Nanobody variants against a DUF1330 protein

The target is a DUF1330 domain-containing protein from Rhodospirillales.

Target sequence: MAAYVIYNLTELVDEKAMGDYVQKFNAMFGKYDGKVLAIAPDFDVLEGDWNAERVVIIEFADMHALKRWHDADEYHPLIKLRQSAARGDMIALTGLG

Starting nanobody, numbered sequentially along the chain: QVQLVESGGGLVQAGGSLRLSCAASGSSLNDFIIGWYRQAPGKQREVVATSRIRGRATYADSVKGRFTISRDNDKNTVDLQMNNLKPEDTADYYCRAIDVRDYWYPFYYWGQGTQVTVSS

The predicted pose of the binder on its target:
Amino acid sequence: MAAYVIYNLTELVDEKAMGDYVQKFNAMFGKYDGKVLAIAPDFDVLEGDWNAERVVIIEFADMHALKRWHDADEYHPLIKLRQSAARGDMIALTGLG
Amino acid sequence: QVQLVESGGGLVQAGGSLRLSCAASGSSLNDFIIGWYRQAPGKQREVVATSRIRGRATYADSVKGRFTISRDNDKNTVDLQMNNLKPEDTADYYCRAIDVRDYWYPFYYWGQGTQVTVSS
């Protein structure tokens, strides 16, 4: 069953650090077989309060594949870099199909 | 590329109103998300309101119902109407633009700021 990361970036704090993160992410991400479905700076709030600057959605073949990426030793320093560059929340969930 | 110039700041009494304007040059705002931010002395910069291209405007909880962001694509401006101003609204106000076509490596364009002082 497909697994999904949803990253809700609420505030970009350091634009240069975010640029560095994106370059490093793009350099390593290809070996993890994830597919970026959305990088959405523009969206419509249909209901409730949704305060974000950017929403990112990434699809993986399953939760094991997702966690292979997220828990990878090489990704850990990138997590710290991303968190220094922006505030946000990231969740992982399993799809229905 | 795009250049942003804020105007409309000043000194106003509590309960009063001000209208800030962010004028853009060098590019049309049609492909940009525009936000108003503020920074009080000694505090971190915070988002106040965001004007999206296809979505509705969003607001910080502290300004909902008092501030209104509006976009005028013909004048290439984004304005912030600030009503019922409070001393805690005192800050430097900044306009920021994000080019949605550059989704992987966002360039954020900032104006120079305009100061708002709300006296009690």
């Amino acid at each position: 069953m497909a697994a999904y990361v949803i990253y809700n970036l609420t505030e970009l704090v350091d634009e240069k650090a975010m640029g560095d993160y994106v370059q490093k992410f793009n350099a390593m991400f290809g070996k993890y077989d994830g597919k970026v479905l959305a990088i959405a700076p523009d969206f419509d709030v249909l209901e409730g309060d949704w305060n974000a600057e950017r929403v990112v959605i990434i699809e993986f073949a399953d939760m094991h594949a997702l966690k292979r990426w997220h828990d990878a030793d090489e990704y850990h320093p990138l997590i710290k870099l991303r968190q220094s560059a922006a505030r946000g929340d990231m969740i992982a969930l399993t799809g229905l199909g | 590329q795009v250049q942003l110039v804020e105007s409309g700041g000043g000194l106003v009494q509590a309960g009063g109103s001000l209208r800030l304007s962010c004028a853009a040059s060098g590019s049309s705002l049609n492909d940009f998300i525009i936000g108003w931010y503020r920074q009080a002395p000694g505090k971190q910069r915070e988002v106040v309101a965001t004007s999206r291209i296809r979505g509705r405007a969003t607001y910080a909880d502290s300004v909902k119902g008092r501030f209104t962001i509006s976009r005028d694509n013909d004048k290439n401006t984004v304005d912030l109407q600030m009503n019922n101003l409070k001393p805690e609204d005192t800050a430097d106000y900044y306009c920021r633009a994000i080019d949605v076509r550059d989704y992987w490596y966002p360039f954020y364009y900032w104006g120079q700021g305009t100061q708002v002082t709300v006296s009690s």

All structures and binding changes described here are computed predictions, not experimental observations.

The variant R52W/I53K/R56K is expected to reduce affinity. In the starting design, these CDR2 residues hold a target loop. The binder's R52 hydrogen-bonds to the backbone of target P41 and A52 and rests on F43, its I53 makes a backbone hydrogen bond to target D42, and its R56 pairs with target D44. The variant cannot be placed reliably, so the cause is unresolved, and the starting design remains the template.

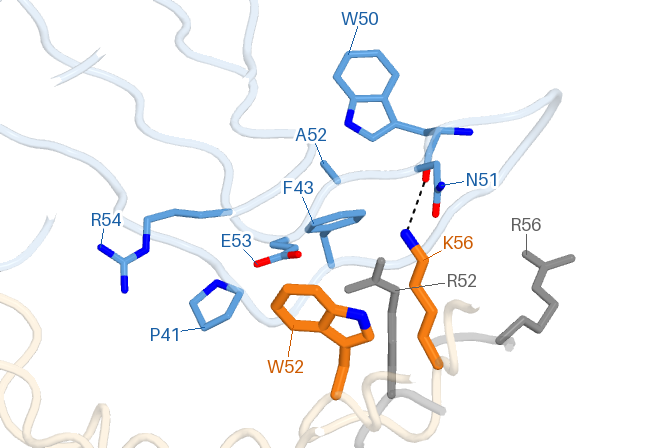
R52W and R56K near target P41, F43 and A52, with old side chains in gray, new ones in orange and target residues in blue. In every panel, a dashed line is a polar contact in that particular model; the description keeps to bonds found in a majority of the models.

With I33V/Y103T, predicted affinity is essentially unchanged. In CDR1, the shorter valine keeps its contact with target D42 but loses P41. In CDR3, threonine only grazes target I39 and lacks the backbone hydrogen bond that Y103 makes to target R54. The binder's R56 also trades its salt bridge with target D44 for a hydrogen bond to the target backbone at G48. These lost contacts appear dispensable or compensated, and the template stays the same.

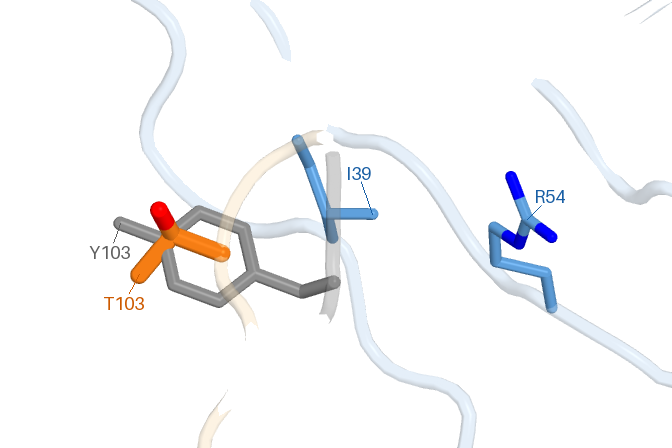
Y103T beside target I39 and R54.

The predicted effect of R52F/R96L/V100L is negative. Besides replacing the binder's R52, it removes the positive charge that R96 in CDR3 offers to target E53 and enlarges the side chain lying against target P41. Leucine cannot form a salt bridge, which is one plausible cost, but no dependable complex emerges to separate the changes. None is kept.

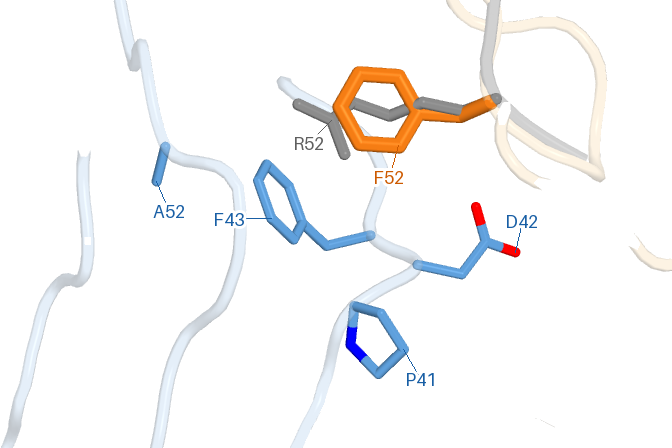
R52F laid onto the earlier design's pose, near target P41, D42, F43 and A52.

I53V/V100I is predicted to boost binding. The binder's V53 retains the hydrogen bond to target D42, as suits a bond made through the backbone. At position 100, isoleucine keeps valine's branching near the backbone and adds a carbon, reaching target D42 as well as P41. That fuller fit may explain the gain, although neither change is tested alone. The binder's R52 gives up its hydrogen bond to target A52. This variant becomes the template.

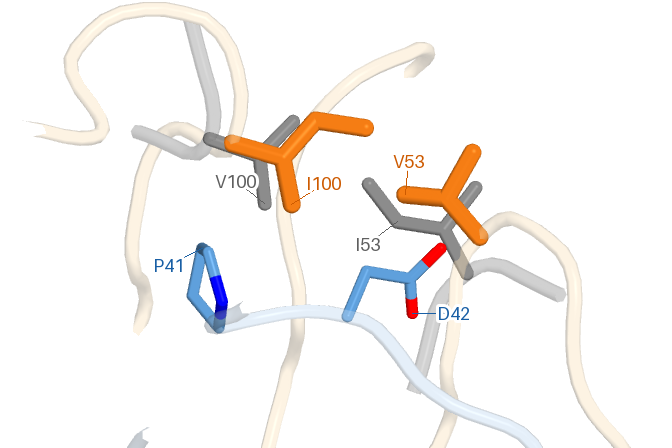
V100I and I53V beside target P41 and D42.

R54I/I100V/Y103T makes no appreciable difference to predicted binding. The binder's I54 exchanges a salt bridge with target D42 for nonpolar contact with D42 and F43, while keeping the backbone hydrogen bond. Its V100 still reaches target P41 and D42, so that reach does not require isoleucine. Threonine at 103 loses target P41 but holds I39, and the binder's Y105 gains contact with target V22 and Q23. Gains and losses may cancel, and the template is retained.

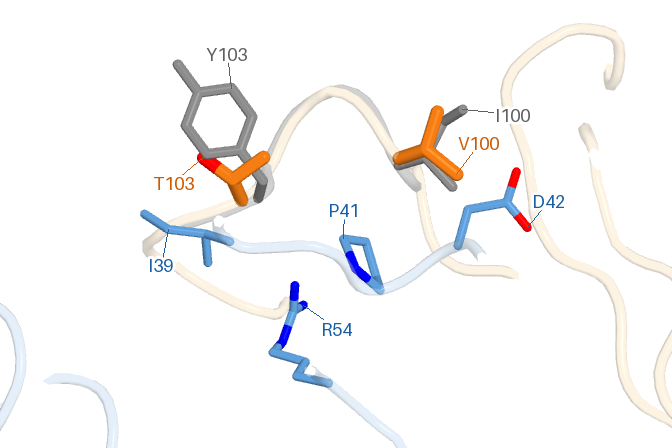
Y103T and I100V among target I39, P41, D42 and R54.

A large loss of affinity is expected for R52T/I100L. Threonine is much shorter than arginine and may not reach target P41 and F43. Leucine at 100 is the same size as isoleucine but branches farther out, which could suit the P41 surface less well. Both ideas are inferences, since the binder finds no reliable position on the target. The changes are dropped.

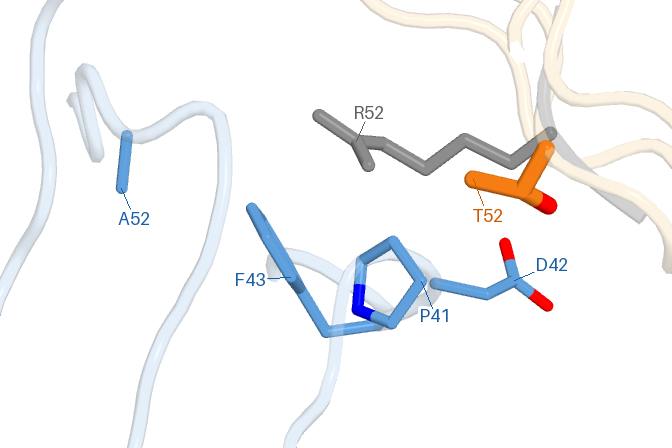
R52T superimposed on the earlier design's pose, with target P41, D42, F43 and A52.

R96S/P106R/Y108M is predicted to diminish binding sharply. In the template, the binder's R96 forms a salt bridge with target E53, and its Y108 hydrogen-bonds to the same glutamate while lying against target L12 and E15. Serine and methionine are poor substitutes for these polar partners, and P106R puts a positive charge near target R54. The modelled complex is too uncertain to confirm any of this, and the template stands.

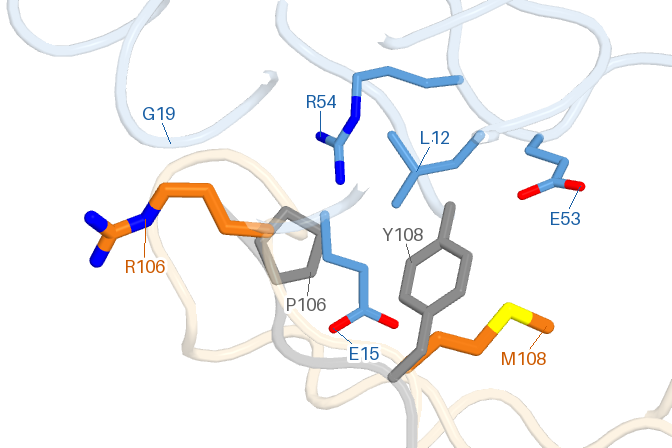
Y108M and P106R overlaid on the earlier design's pose, near target L12, E15, E53 and R54.

For R54K/R96Y/P106F, the predicted effect is strongly negative. Lysine preserves the charge facing target D42, but tyrosine removes the one facing target E53. The binder's P106 only brushes target R54, so its value may lie in shaping CDR3, as proline restricts the backbone in a way phenylalanine does not. With no trustworthy pose, no single change can be blamed, and all are set aside.

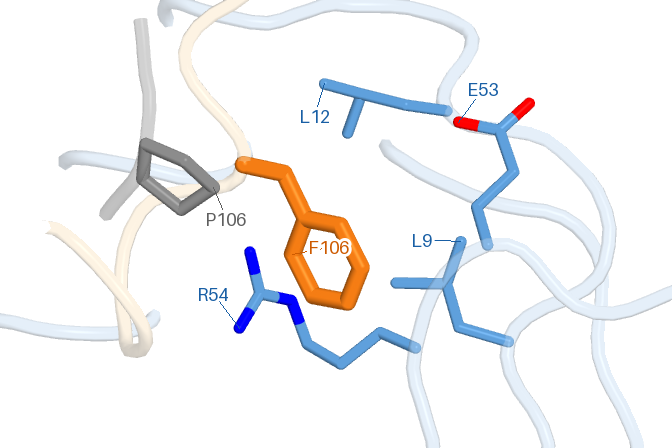
P106F placed on the earlier design's pose, near target L9, L12, E53 and R54.

I33V/Y105F/F107G is expected to enhance affinity. The binder's Y105 has no lasting target contact in the template, whereas phenylalanine settles against V22 and Q23 on a target helix. Losing the hydroxyl may help the ring sit on this partly nonpolar surface. G107 gives up only a marginal contact with target E15 and could let the loop adjust, while V33 again touches only target D42. Hydrogen bonds from binder R52 to target P41 and binder Y108 to target E53 disappear, so neither seems essential. The changes pass into the template together.

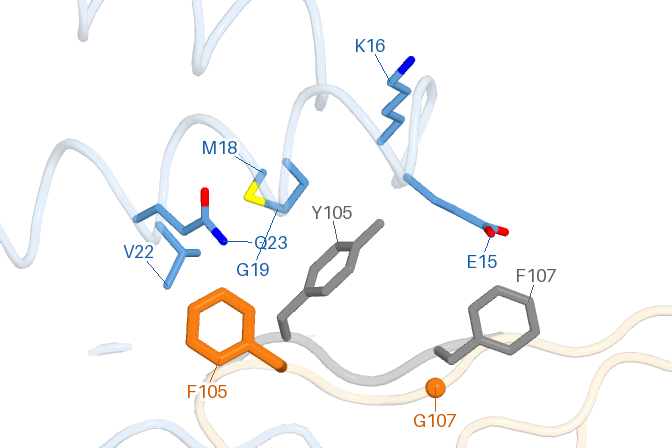
Y105F and F107G alongside target E15, G19, V22 and Q23.

The predicted effect of R54I/I98V/Y103L is positive. In this template the binder's R54 has no salt bridge to lose, and isoleucine keeps the backbone hydrogen bond to target D42 while adding contact with D42 and F43. That may be why R54I is part of a gain here and of a neutral variant earlier. Leucine at 103 keeps only the contact with target P41, and position 98 makes no sustained contact with either side chain. The binder's Y108 gains a hydrogen bond to target R54. This variant is the new template.

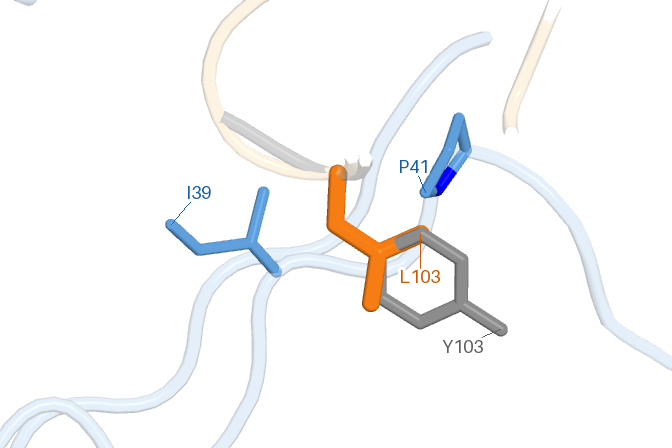
Y103L next to target I39 and P41.

R101K/L103T/W104S is expected to reduce affinity greatly. The large ring of the binder's W104 covers a mostly hydrophobic patch formed by target V22, F25, N26, V36 and I39, and the small, polar serine leaves it bare. Threonine at 103 loses target P41 and only skims I39, while position 101 stays clear of the target. Farther away, the binder's T58 parts from target V45. The template is unchanged.

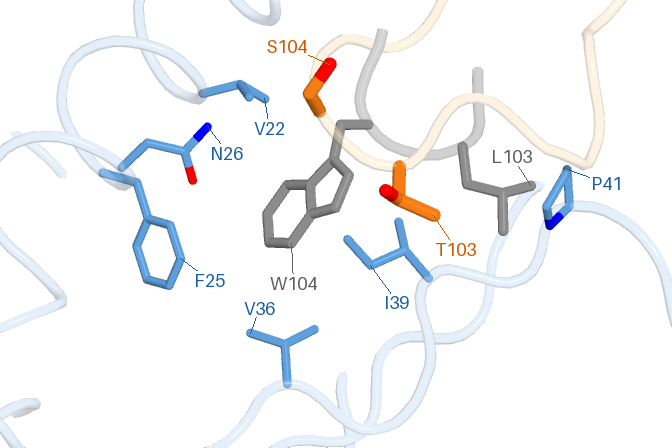
W104S and L103T facing target V22, F25, N26, V36, I39 and P41.

F32Y/L103T/W104S is likewise predicted to diminish binding severely. Position 32 in CDR1 has no stable target contact before or after, and serine at 104 hardly reaches target V22. New contacts, including binder F105 with target L9, apparently cannot make up for the vacated patch, and the salt bridge between binder K64 and target D49 is lost too. The variant is not adopted.

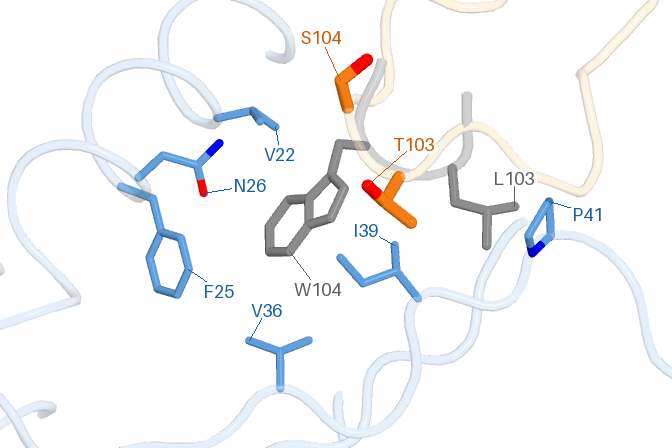
W104S and L103T with target V22, F25, N26, V36, I39 and P41.

On its own, L103T/W104S has a strongly negative predicted effect, so this pair suffices for a loss like the previous two. The tryptophan's patch is again almost empty, and the binder's I100 slips off target P41 as its V98 comes into contact there. Because threonine at 103 is tolerated in earlier variants, W104S is the likelier cause, though it is not isolated. The template keeps both residues.

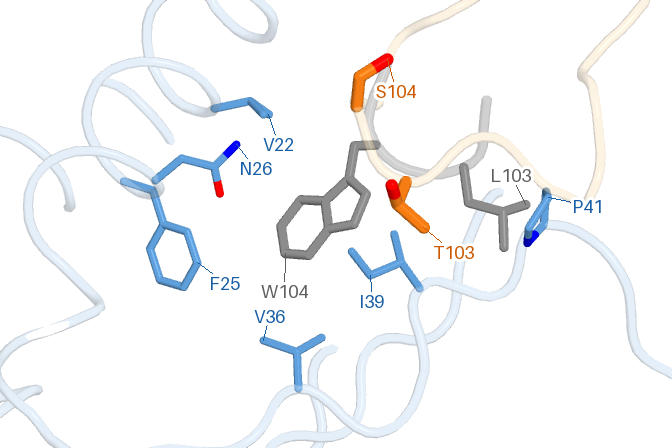
W104S and L103T opposite target V22, F25, V36, I39 and P41.

With L29I/L103T/W104S, affinity is expected to fall steeply. Neither leucine nor isoleucine at CDR1 position 29 engages the target consistently, and S104 and T103 make only glancing contact with target V22 and I39, respectively. The binder's R52 recovers its hydrogen bond to target A52, which evidently does not offset the missing ring. Nothing is carried forward.

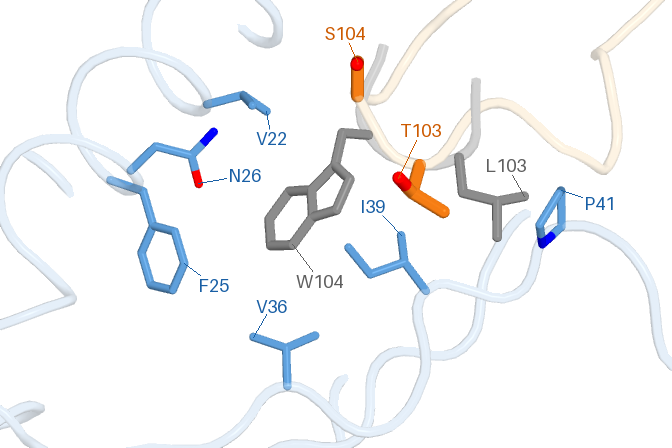
W104S and L103T near target V22, F25, N26, I39 and P41.

I100L/W104F/Y108H is predicted to diminish binding substantially. Phenylalanine keeps position 104 aromatic but offers less surface to the target's hydrophobic patch. Histidine shrinks the ring that lies on target L12 and E15, and leucine returns beside target P41. No credible pose is obtained, so this does not establish whether phenylalanine alone could replace tryptophan. The template stays as it is.

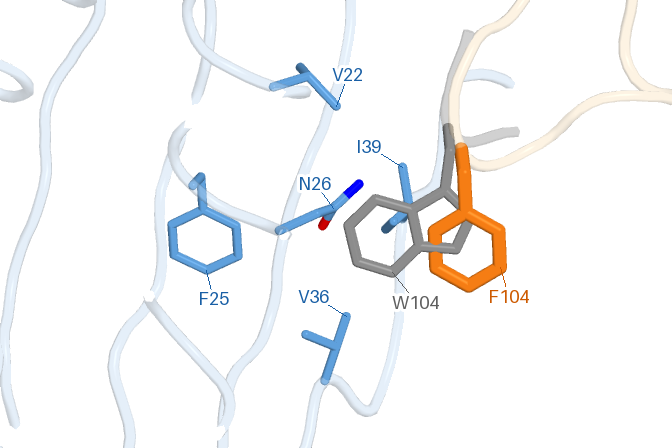
W104F at target V22, F25, N26, V36 and I39.

The predicted effect of R52Y/F105K/P106Q is markedly negative. Lysine replaces the ring lying along target G19, V22 and Q23 with a flexible, charged chain, and glutamine removes the proline that rests on target R54. Tyrosine takes the place of the arginine against target F43. Any of these could contribute, but the binder's placement is too doubtful to tell, and the changes are discarded.

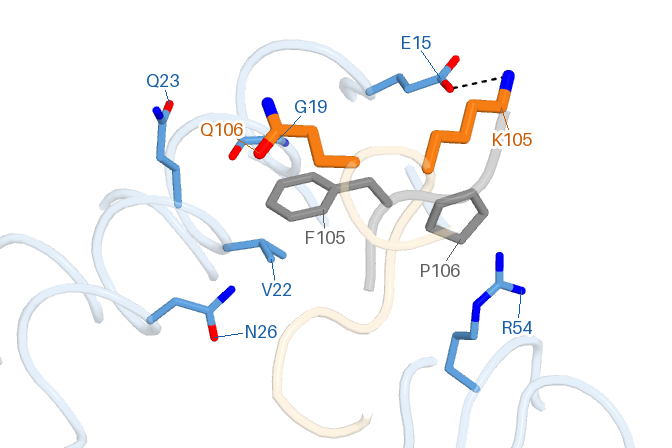
F105K and P106Q near target G19, V22, Q23 and R54.

R52F/F105R/Y108L is expected to reduce affinity by a wide margin. It again puts a charge against the helix at target V22, and leucine at 108 cannot make tyrosine's hydrogen bond to target R54. As with every replacement of the binder's R52, no convincing complex forms. That arginine now only lies against target F43, so its contacts do not readily explain the pattern. The template is retained.

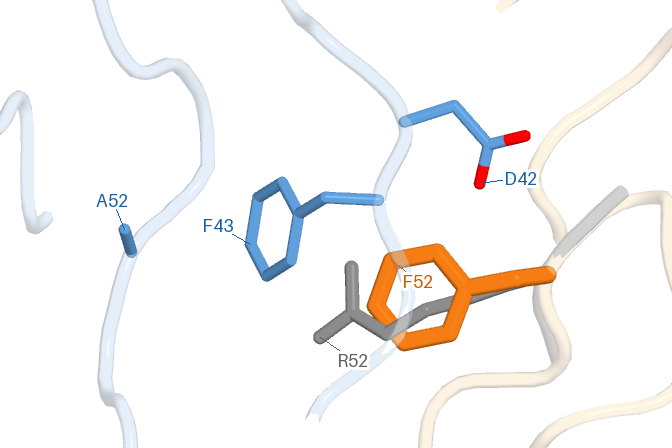
R52F laid over the earlier design's pose, beside target D42, F43 and A52.

The best design overall is this template, which carries I33V/I53V/R54I/I98V/V100I/Y103L/Y105F/F107G. It is predicted to bind far better than the starting nanobody, with moderate confidence in the modelled interface.

Final sequence: QVQLVESGGGLVQAGGSLRLSCAASGSSLNDFVIGWYRQAPGKQREVVATSRVIGRATYADSVKGRFTISRDNDKNTVDLQMNNLKPEDTADYYCRAVDIRDLWFPGYYWGQGTQVTVSS

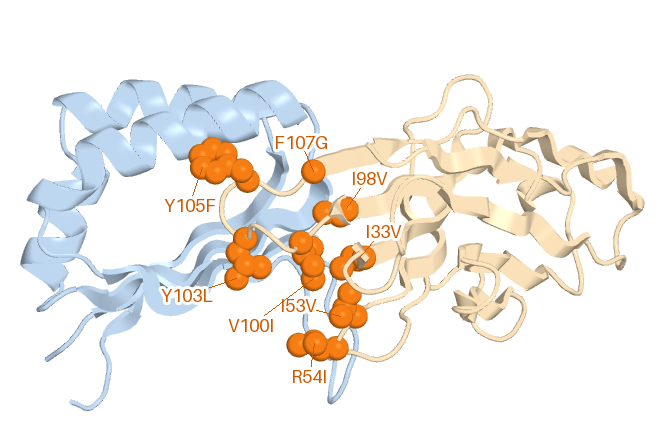
The final complex, with the target in pale blue, the binder in pale orange and side chains that differ from the start as orange spheres.

The predictions favor a binder that covers the target's hydrophobic patch at V22, F25, V36 and I39 with tryptophan at 104 and lays phenylalanine at 105 along the neighboring helix. Against the target's P41–F43 loop, they favor compact nonpolar side chains: valine at 33 and 53, isoleucine at 54 and 100, and leucine at 103, with the backbone of 53 and 54 hydrogen-bonding to target D42. Positions 33 and 103 tolerate some variety, and a salt bridge to target D42 appears optional.

The favored designs also keep the binder's R52 against target F43, its R96 paired with target E53, its P106 beside target R54 and its Y108 on target L12 and E15. Replacing any of these accompanies a predicted loss every time, as does leucine at 100, a positive charge at 105 or a smaller residue at 104. These changes always occur alongside others, so the case against each is indirect, and the clearest is against a small polar side chain in place of W104.